Mutations in a minibinder against 7,8-dihydroneopterin aldolase

The binder covered a short helix, the neighbouring strands and several loops on 7,8-dihydroneopterin aldolase from a Lentisphaerota bacterium. All structures and effects on binding came from computer predictions, and none were measured.

Target sequence: MENYDVIRITNLSTNCIIGVLPHERTYPQRLVIGLELMCDFTVAGSSDDLADTVDYGALSQAAVAIAQKSECKLLERLATLLANHCLSYRGVKAVVVQLEKPDALPDGAVASVVMKRGGF

Starting binder sequence: SRRIIEAREREARATVAGYSPAERRRYIGILEMVLRNLHRAEANPEGYSEEEREWIRQYIKFLEEVLAELQQ

Predicted structure:
Amino acid sequence: MENYDVIRITNLSTNCIIGVLPHERTYPQRLVIGLELMCDFTVAGSSDDLADTVDYGALSQAAVAIAQKSECKLLERLATLLANHCLSYRGVKAVVVQLEKPDALPDGAVASVVMKRGGF
Amino acid sequence: SRRIIEAREREARATVAGYSPAERRRYIGILEMVLRNLHRAEANPEGYSEEEREWIRQYIKFLEEVLAELQQ
């Protein structure tokens, strides 16, 4: 594991079309997004300047918009889109994307994927 | 956006129309299990916002309609 500083975004929730089942193609369901952005805080920790860090607010809003527009069948596909988005930010060296479908499985089970991309 | 919704509905109905009797039975079972989970969540509201609770109620209603169509 590389020695990174981490920006962690948890419980980023939205409703979107995701899944392969017929009802999943026509009705939005809850999706919970978790992101870990692997960064280096050396400059920002010294400068206290927003320009020297990742704008995780804008990144998060865009991640939700991607989920809402994508209509992916697979969580793996959506995780790929989100990982690519996160890696497009200068300063994000690697990312962990976690996606959960809290309502998709019976008896309290939660379907989720975890994807790692970038310089791990 | 109404065009996109209608296209999704056509695709979903085509998929279901192609199910064998066994596939249909399995899908009905899946829907019944998801509905049980949603009803359990509805009955135990701790940890859910009012917005989330309203979404659960609407999703239950939608899935009940899907299930009713499958069982005709």
């Amino acid at each position: 594991m590389e020695n990174y500083d981490v920006i962690r975004i948890t419980n980023l929730s939205t409703n979107c079309i995701i899944g392969v089942l017929p009802h999943e193609r026509t009705y939005p369901q809850r999706l919970v997004i978790g992101l870990e952005l692997m960064c280096d805080f050396t400059v920002a920790g010294s400068s206290d300047d927003l320009a020297d860090t990742v704008d995780y607010g804008a990144l998060s809003q865009a991640a939700v918009a991607i989920a809402q527009k994508s209509e992916c069948k697979l969580l793996e596909r959506l995780a790929t889109l989100l990982a690519n988005h996160c890696l497009s930010y200068r300063g994000v060296k690697a990312v962990v994307v976690q996606l959960e479908k809290p309502d998709a499985l019976p008896d309290g089970a939660v379907a989720s994927v975890v994807m790692k991309r970038g310089g791990f | 956006s109404r065009r996109i919704i209608e296209a999704r509905e056509r695709e979903a109905r085509a998929t279901v129309a192609g199910y064998s009797p066994a596939e249909r039975r399995r899908y009905i079972g899946i829907l019944e299990m998801v509905l049980r989970n949603l009803h359990r969540a509805e009955a135990n509201p701790e940890g859910y916002s009012e917005e989330e609770r309203e979404w659960i109620r609407q999703y239950i209603k939608f899935l009940e309609e899907v299930l009713a169509e499958l069982q005709q």

The target's helix, Pro22 to Thr26, lay at the centre of the site, flanked by Leu21 and Tyr27, with the Asp103 to Pro106 loop nearby. The 72-residue binder met this surface with three helices. Each mutant was compared with the reference, the best design up to that point.

Y27R, in the binder's second helix, was predicted to be very harmful. The tyrosine had rested against target Leu21, Pro22 and His23 and hydrogen-bonded to His23, including its backbone. With arginine, no reliable binding arrangement emerged, suggesting that a flexible, charged chain could not replace the ring.

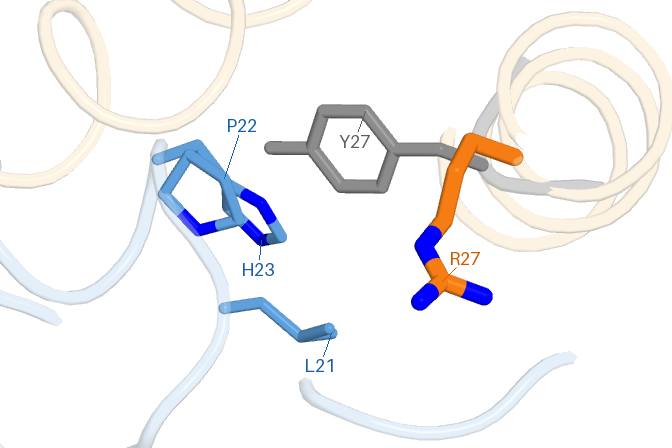
Y27R, laid onto the earlier design's pose, with target Leu21, Pro22 and His23 (old side chain gray, new orange, target residues blue). Each close-up shows one of several predicted models, with close polar atoms joined by dashes; the discussion ignores those that don't recur across predictions.

I30L, in the same helix, was predicted to be harmless, with no real gain. Isoleucine had leaned on target Leu21, whereas leucine only grazed it, and contacts from the third helix to target Pro28 and His23 lapsed. An aliphatic side chain of equal size apparently sufficed.

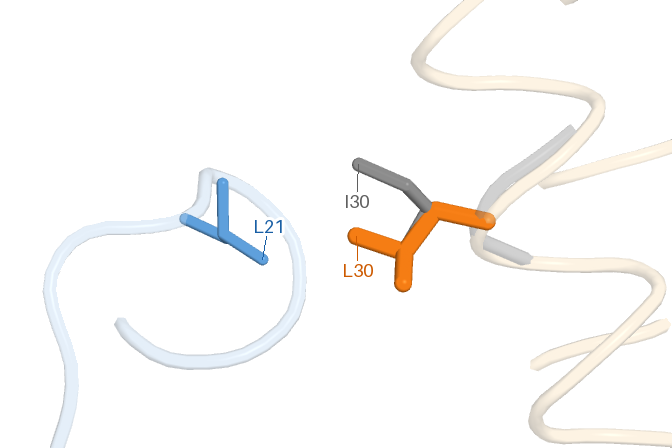
I30L with target Leu21.

The second-helix mutation M33F was predicted to be helpful. Methionine had reached only target Pro106, while phenylalanine lay across Ala104, Leu105 and Pro106. Its broad ring probably covered this nonpolar stretch of loop more fully. This mutant became the reference.

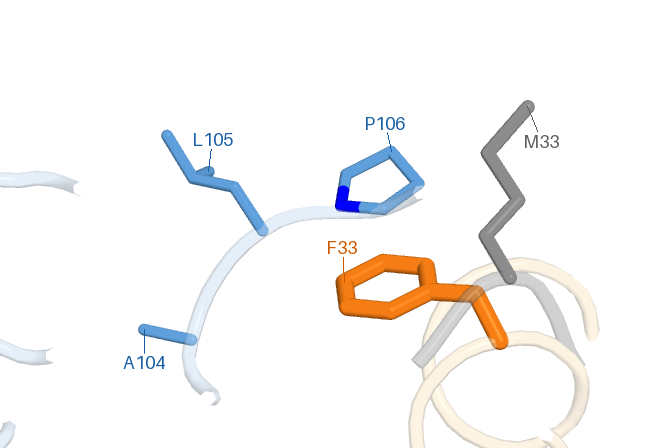
M33F with target Ala104, Leu105 and Pro106.

At the same position, F33A was predicted to be harmful. Alanine kept target Pro106 but lost Ala104 and Leu105, consistent with a need for a larger surface here. Elsewhere, the first helix lost contacts with target Thr26 and Tyr27, and gains that included a salt bridge to target Arg30 did not compensate.

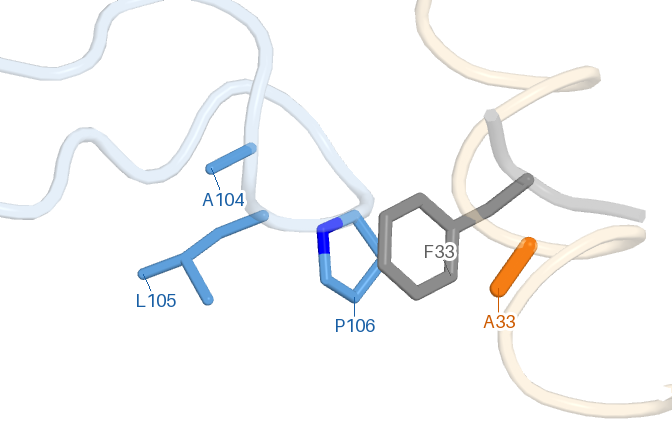
F33A with target Ala104, Leu105 and Pro106.

A very harmful effect was predicted for L31Y in the second helix. Like leucine, tyrosine touched target His23, but binder Tyr19 and Tyr27 lost contact with Pro22, and binder Tyr27 lost its hydrogen bond to the His23 backbone. The larger side chain may have crowded its neighbours out of place.

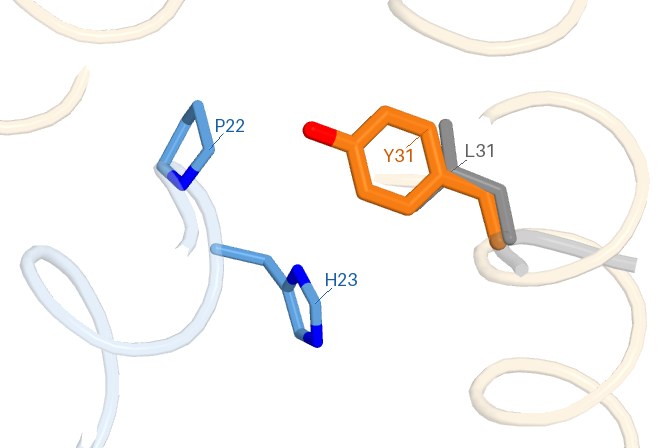
L31Y with target Pro22 and His23.

R8E, in the first helix, was predicted to be harmful. Glutamate preserved the contact with target Thr26 but not arginine's salt bridge to Glu71. Losing that pairing, perhaps with added repulsion between like charges, was the likely cause.

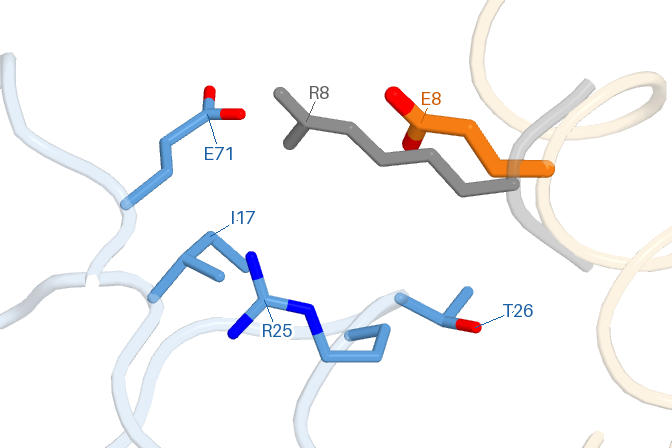
R8E with target Ile17, Arg25, Thr26 and Glu71.

In the third helix, L63Y was predicted to be harmful. Leucine had only brushed target His23. Tyrosine contacted target His23, Thr26 and Tyr27 and hydrogen-bonded to Thr26 and the backbone of Pro22 and His23. Binder Glu52 also gained a hydrogen bond, while Glu9 and Trp55 lost contacts. The richer contacts did not explain the decline.

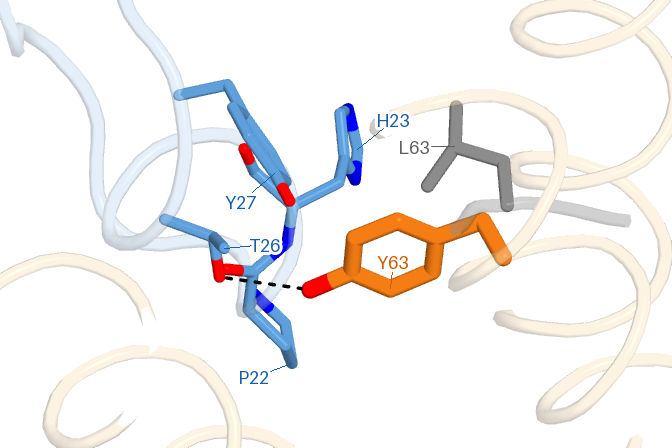
L63Y with target Pro22, His23, Thr26 and Tyr27.

For L31R, the predicted effect was very harmful. Leucine had sat against target His23, and the arginine mutant could not be placed on the target with confidence. Together with L31Y, this suggested that the position required a compact, nonpolar side chain.

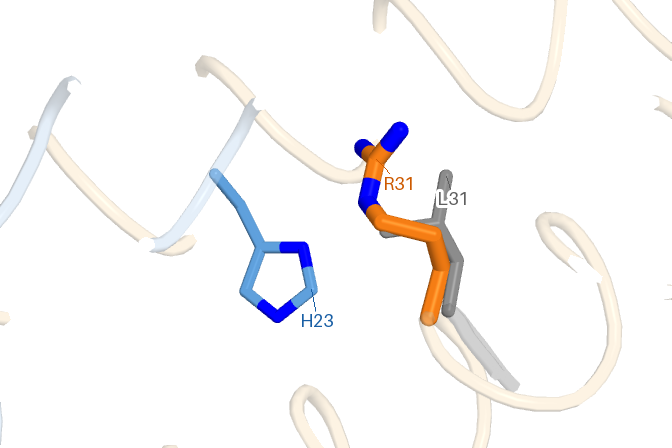
L31R with target His23.

W55L, in the third helix, was predicted to be helpful. Tryptophan had lain against target Tyr27 and Pro28, while leucine made only marginal contact with that tyrosine. Binder Tyr59 gained a hydrogen bond to the target's His23 backbone, although binder Glu9 lost contact with Thr26. Removing bulk may have let the helix settle more favourably. This mutant, which retained M33F, became the reference.

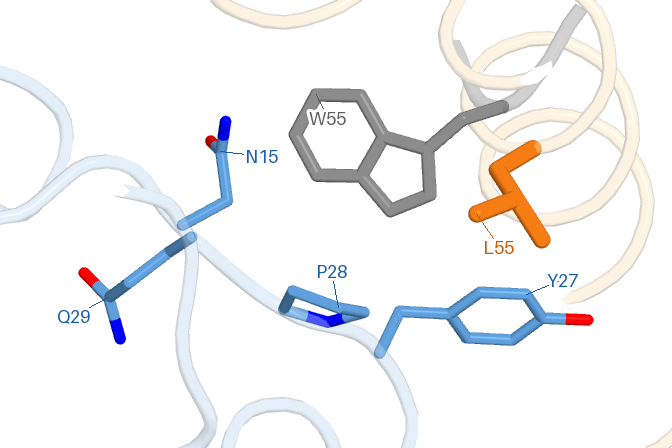
W55L with target Asn15, Tyr27, Pro28 and Gln29.

The first-helix mutation A12I was predicted to be very harmful. Alanine had touched target Pro22, and isoleucine also reached His23. However, binder Thr15 and Tyr19 lost Pro22, Phe33 lost Ala104, and new contacts formed with target Arg30 and Asp103. The branched side chain probably shifted the binder away from its close fit around the proline.

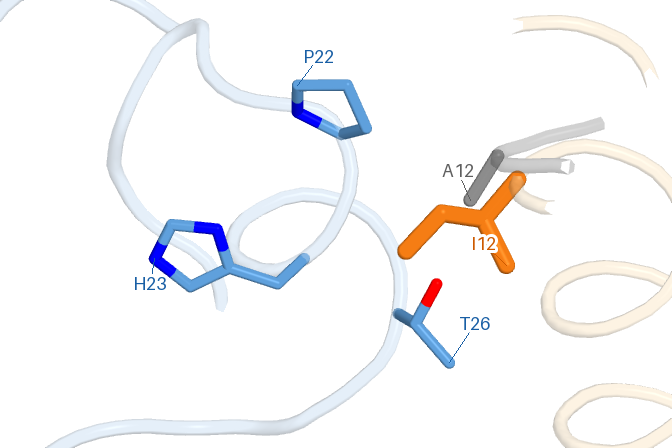
A12I with target Pro22, His23 and Thr26.

Y27F was predicted to be harmful. Phenylalanine kept the ring contacts with target Pro22 and His23, but without a hydroxyl it made no hydrogen bonds to His23. Read alongside the larger loss with Y27R, this suggested that both ring and hydroxyl contributed.

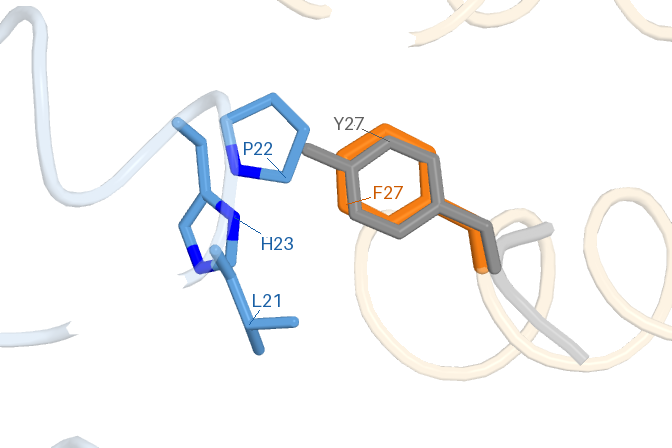
Y27F with target Leu21, Pro22 and His23.

For R8P, the prediction was a harmful effect. Proline still touched target Thr26, but the salt bridge to Glu71 disappeared, and new contacts elsewhere with target Pro28 and Arg30 did not offset it. Proline can also strain a helix, though the missing salt bridge was the feature shared with R8E.

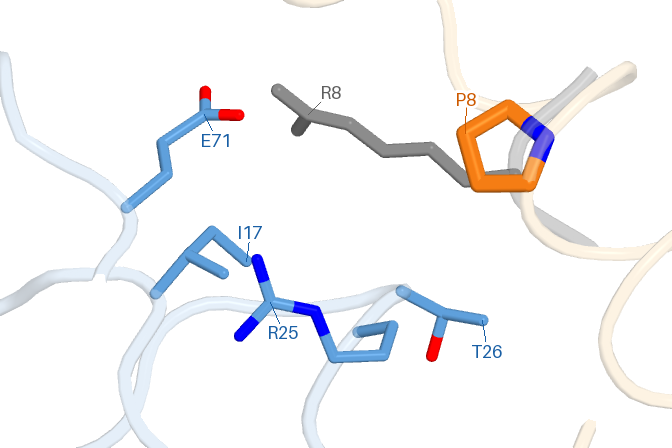
R8P with target Ile17, Arg25, Thr26 and Glu71.

F33Y was predicted to be harmless but brought no advantage. Tyrosine stayed against target Leu105 and Pro106 and exchanged the nonpolar contact with Ala104 for a hydrogen bond to its backbone. Binder Arg8 also reached target Ile17. Either aromatic ring appeared to suit the loop, and the reference kept phenylalanine.

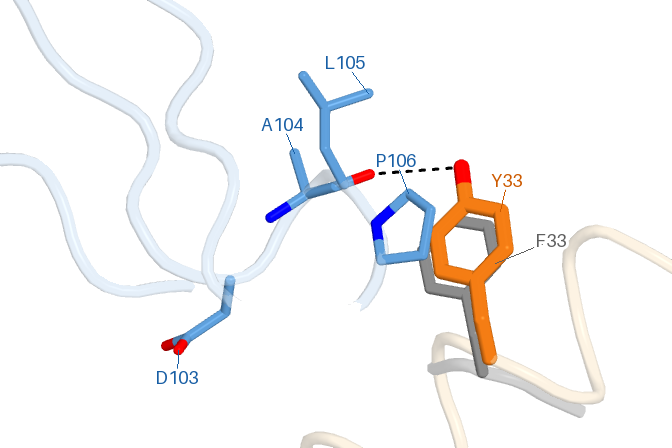
F33Y with target Asp103, Ala104, Leu105 and Pro106.

In the second helix, R36Y was predicted to be harmful. Arginine had only skimmed target Pro106, and tyrosine found no lasting partner. Binder Phe33 also lost contact with target Ala104, which may have contributed.

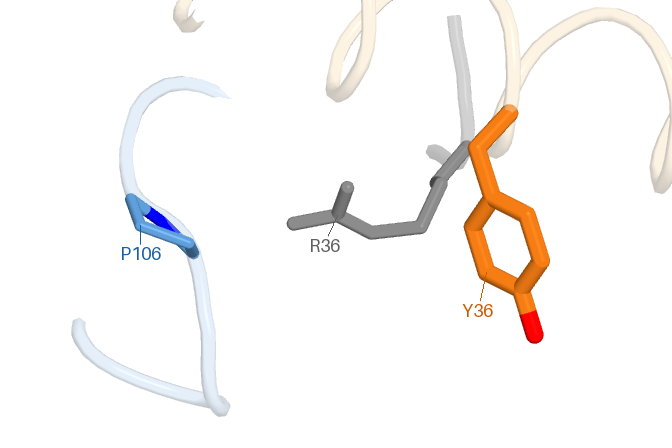
R36Y with target Pro106.

I30A was predicted to be very harmful. Alanine gave up isoleucine's contact with target Leu21. Binder Gln58 lost target Tyr27 and Tyr59 lost its hydrogen bond to the His23 backbone, although Glu9 regained Thr26. Since leucine had been tolerated, nonpolar bulk here probably supported the surrounding interface.

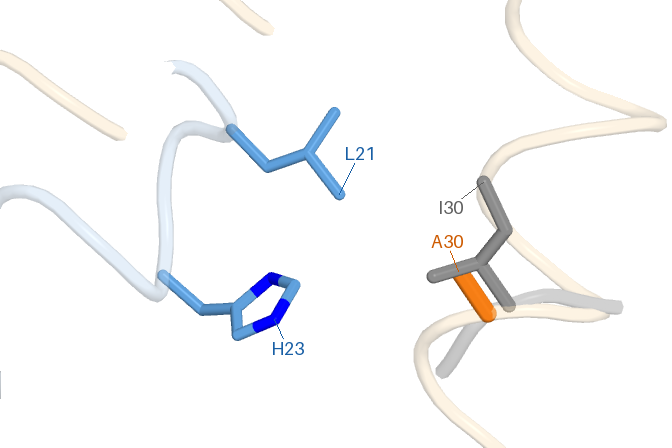
I30A with target Leu21 and His23.

A harmful effect was predicted for R36M. Methionine lacked even arginine's faint contact with target Pro106, while binder Phe33 gained contact with Asp103. These small changes did not account for the result. Both replacements at this position removed a positive charge, which may have mattered near the target's acidic loop residues.

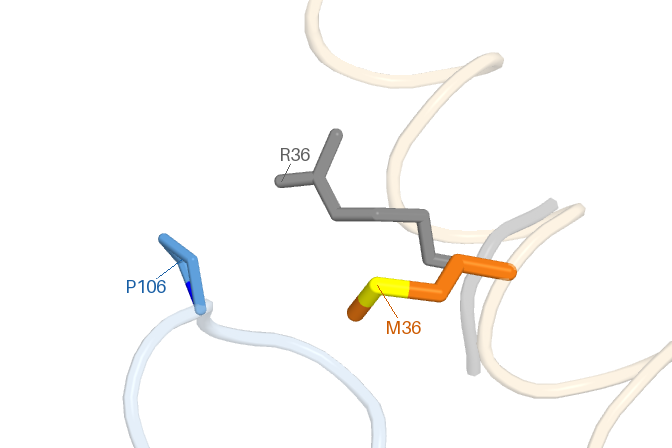
R36M with target Pro106.

The best design overall carried M33F and W55L. It was predicted to be far better than the starting binder, and its interface was modelled with confidence.

Final binder sequence: SRRIIEAREREARATVAGYSPAERRRYIGILEFVLRNLHRAEANPEGYSEEERELIRQYIKFLEEVLAELQQ

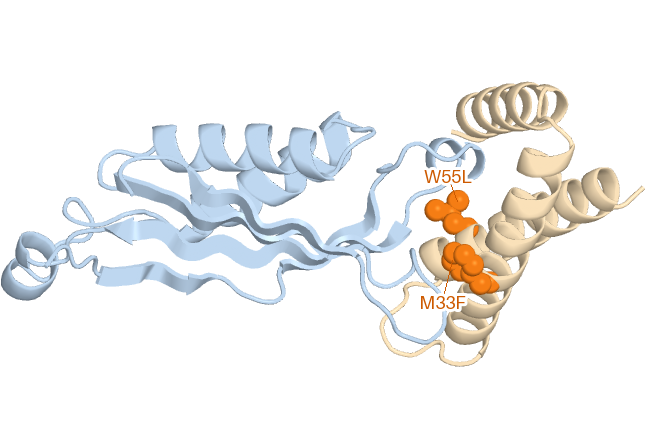
The final complex, with the target pale blue, the binder pale orange and the side chains that differ from the start as orange spheres.

The predictions favoured a close fit around target Leu21, Pro22 and His23. On the binder, this meant tyrosine at 27 for its ring and hydrogen bonds, a small alanine at 12, isoleucine or leucine at 30, and leucine at 31. Away from this centre, they favoured phenylalanine or tyrosine at binder position 33 over the target's Ala104 to Pro106 stretch, and arginine at 8 to pair with target Glu71. Arginine was also preferred at 36, for less clear reasons. In the third helix, leucine was preferred to tryptophan at 55 and to tyrosine at 63.

The changes to avoid, according to the predictions, were added bulk at binder positions 12, 31 and 63, arginine at 27 or 31, trimming 30 or 33 to alanine, and removing the hydroxyl at 27 or the positive charge at 8 or 36. Extra contacts were a poor guide on their own, and preserving the fit around the target's short helix appeared to matter more.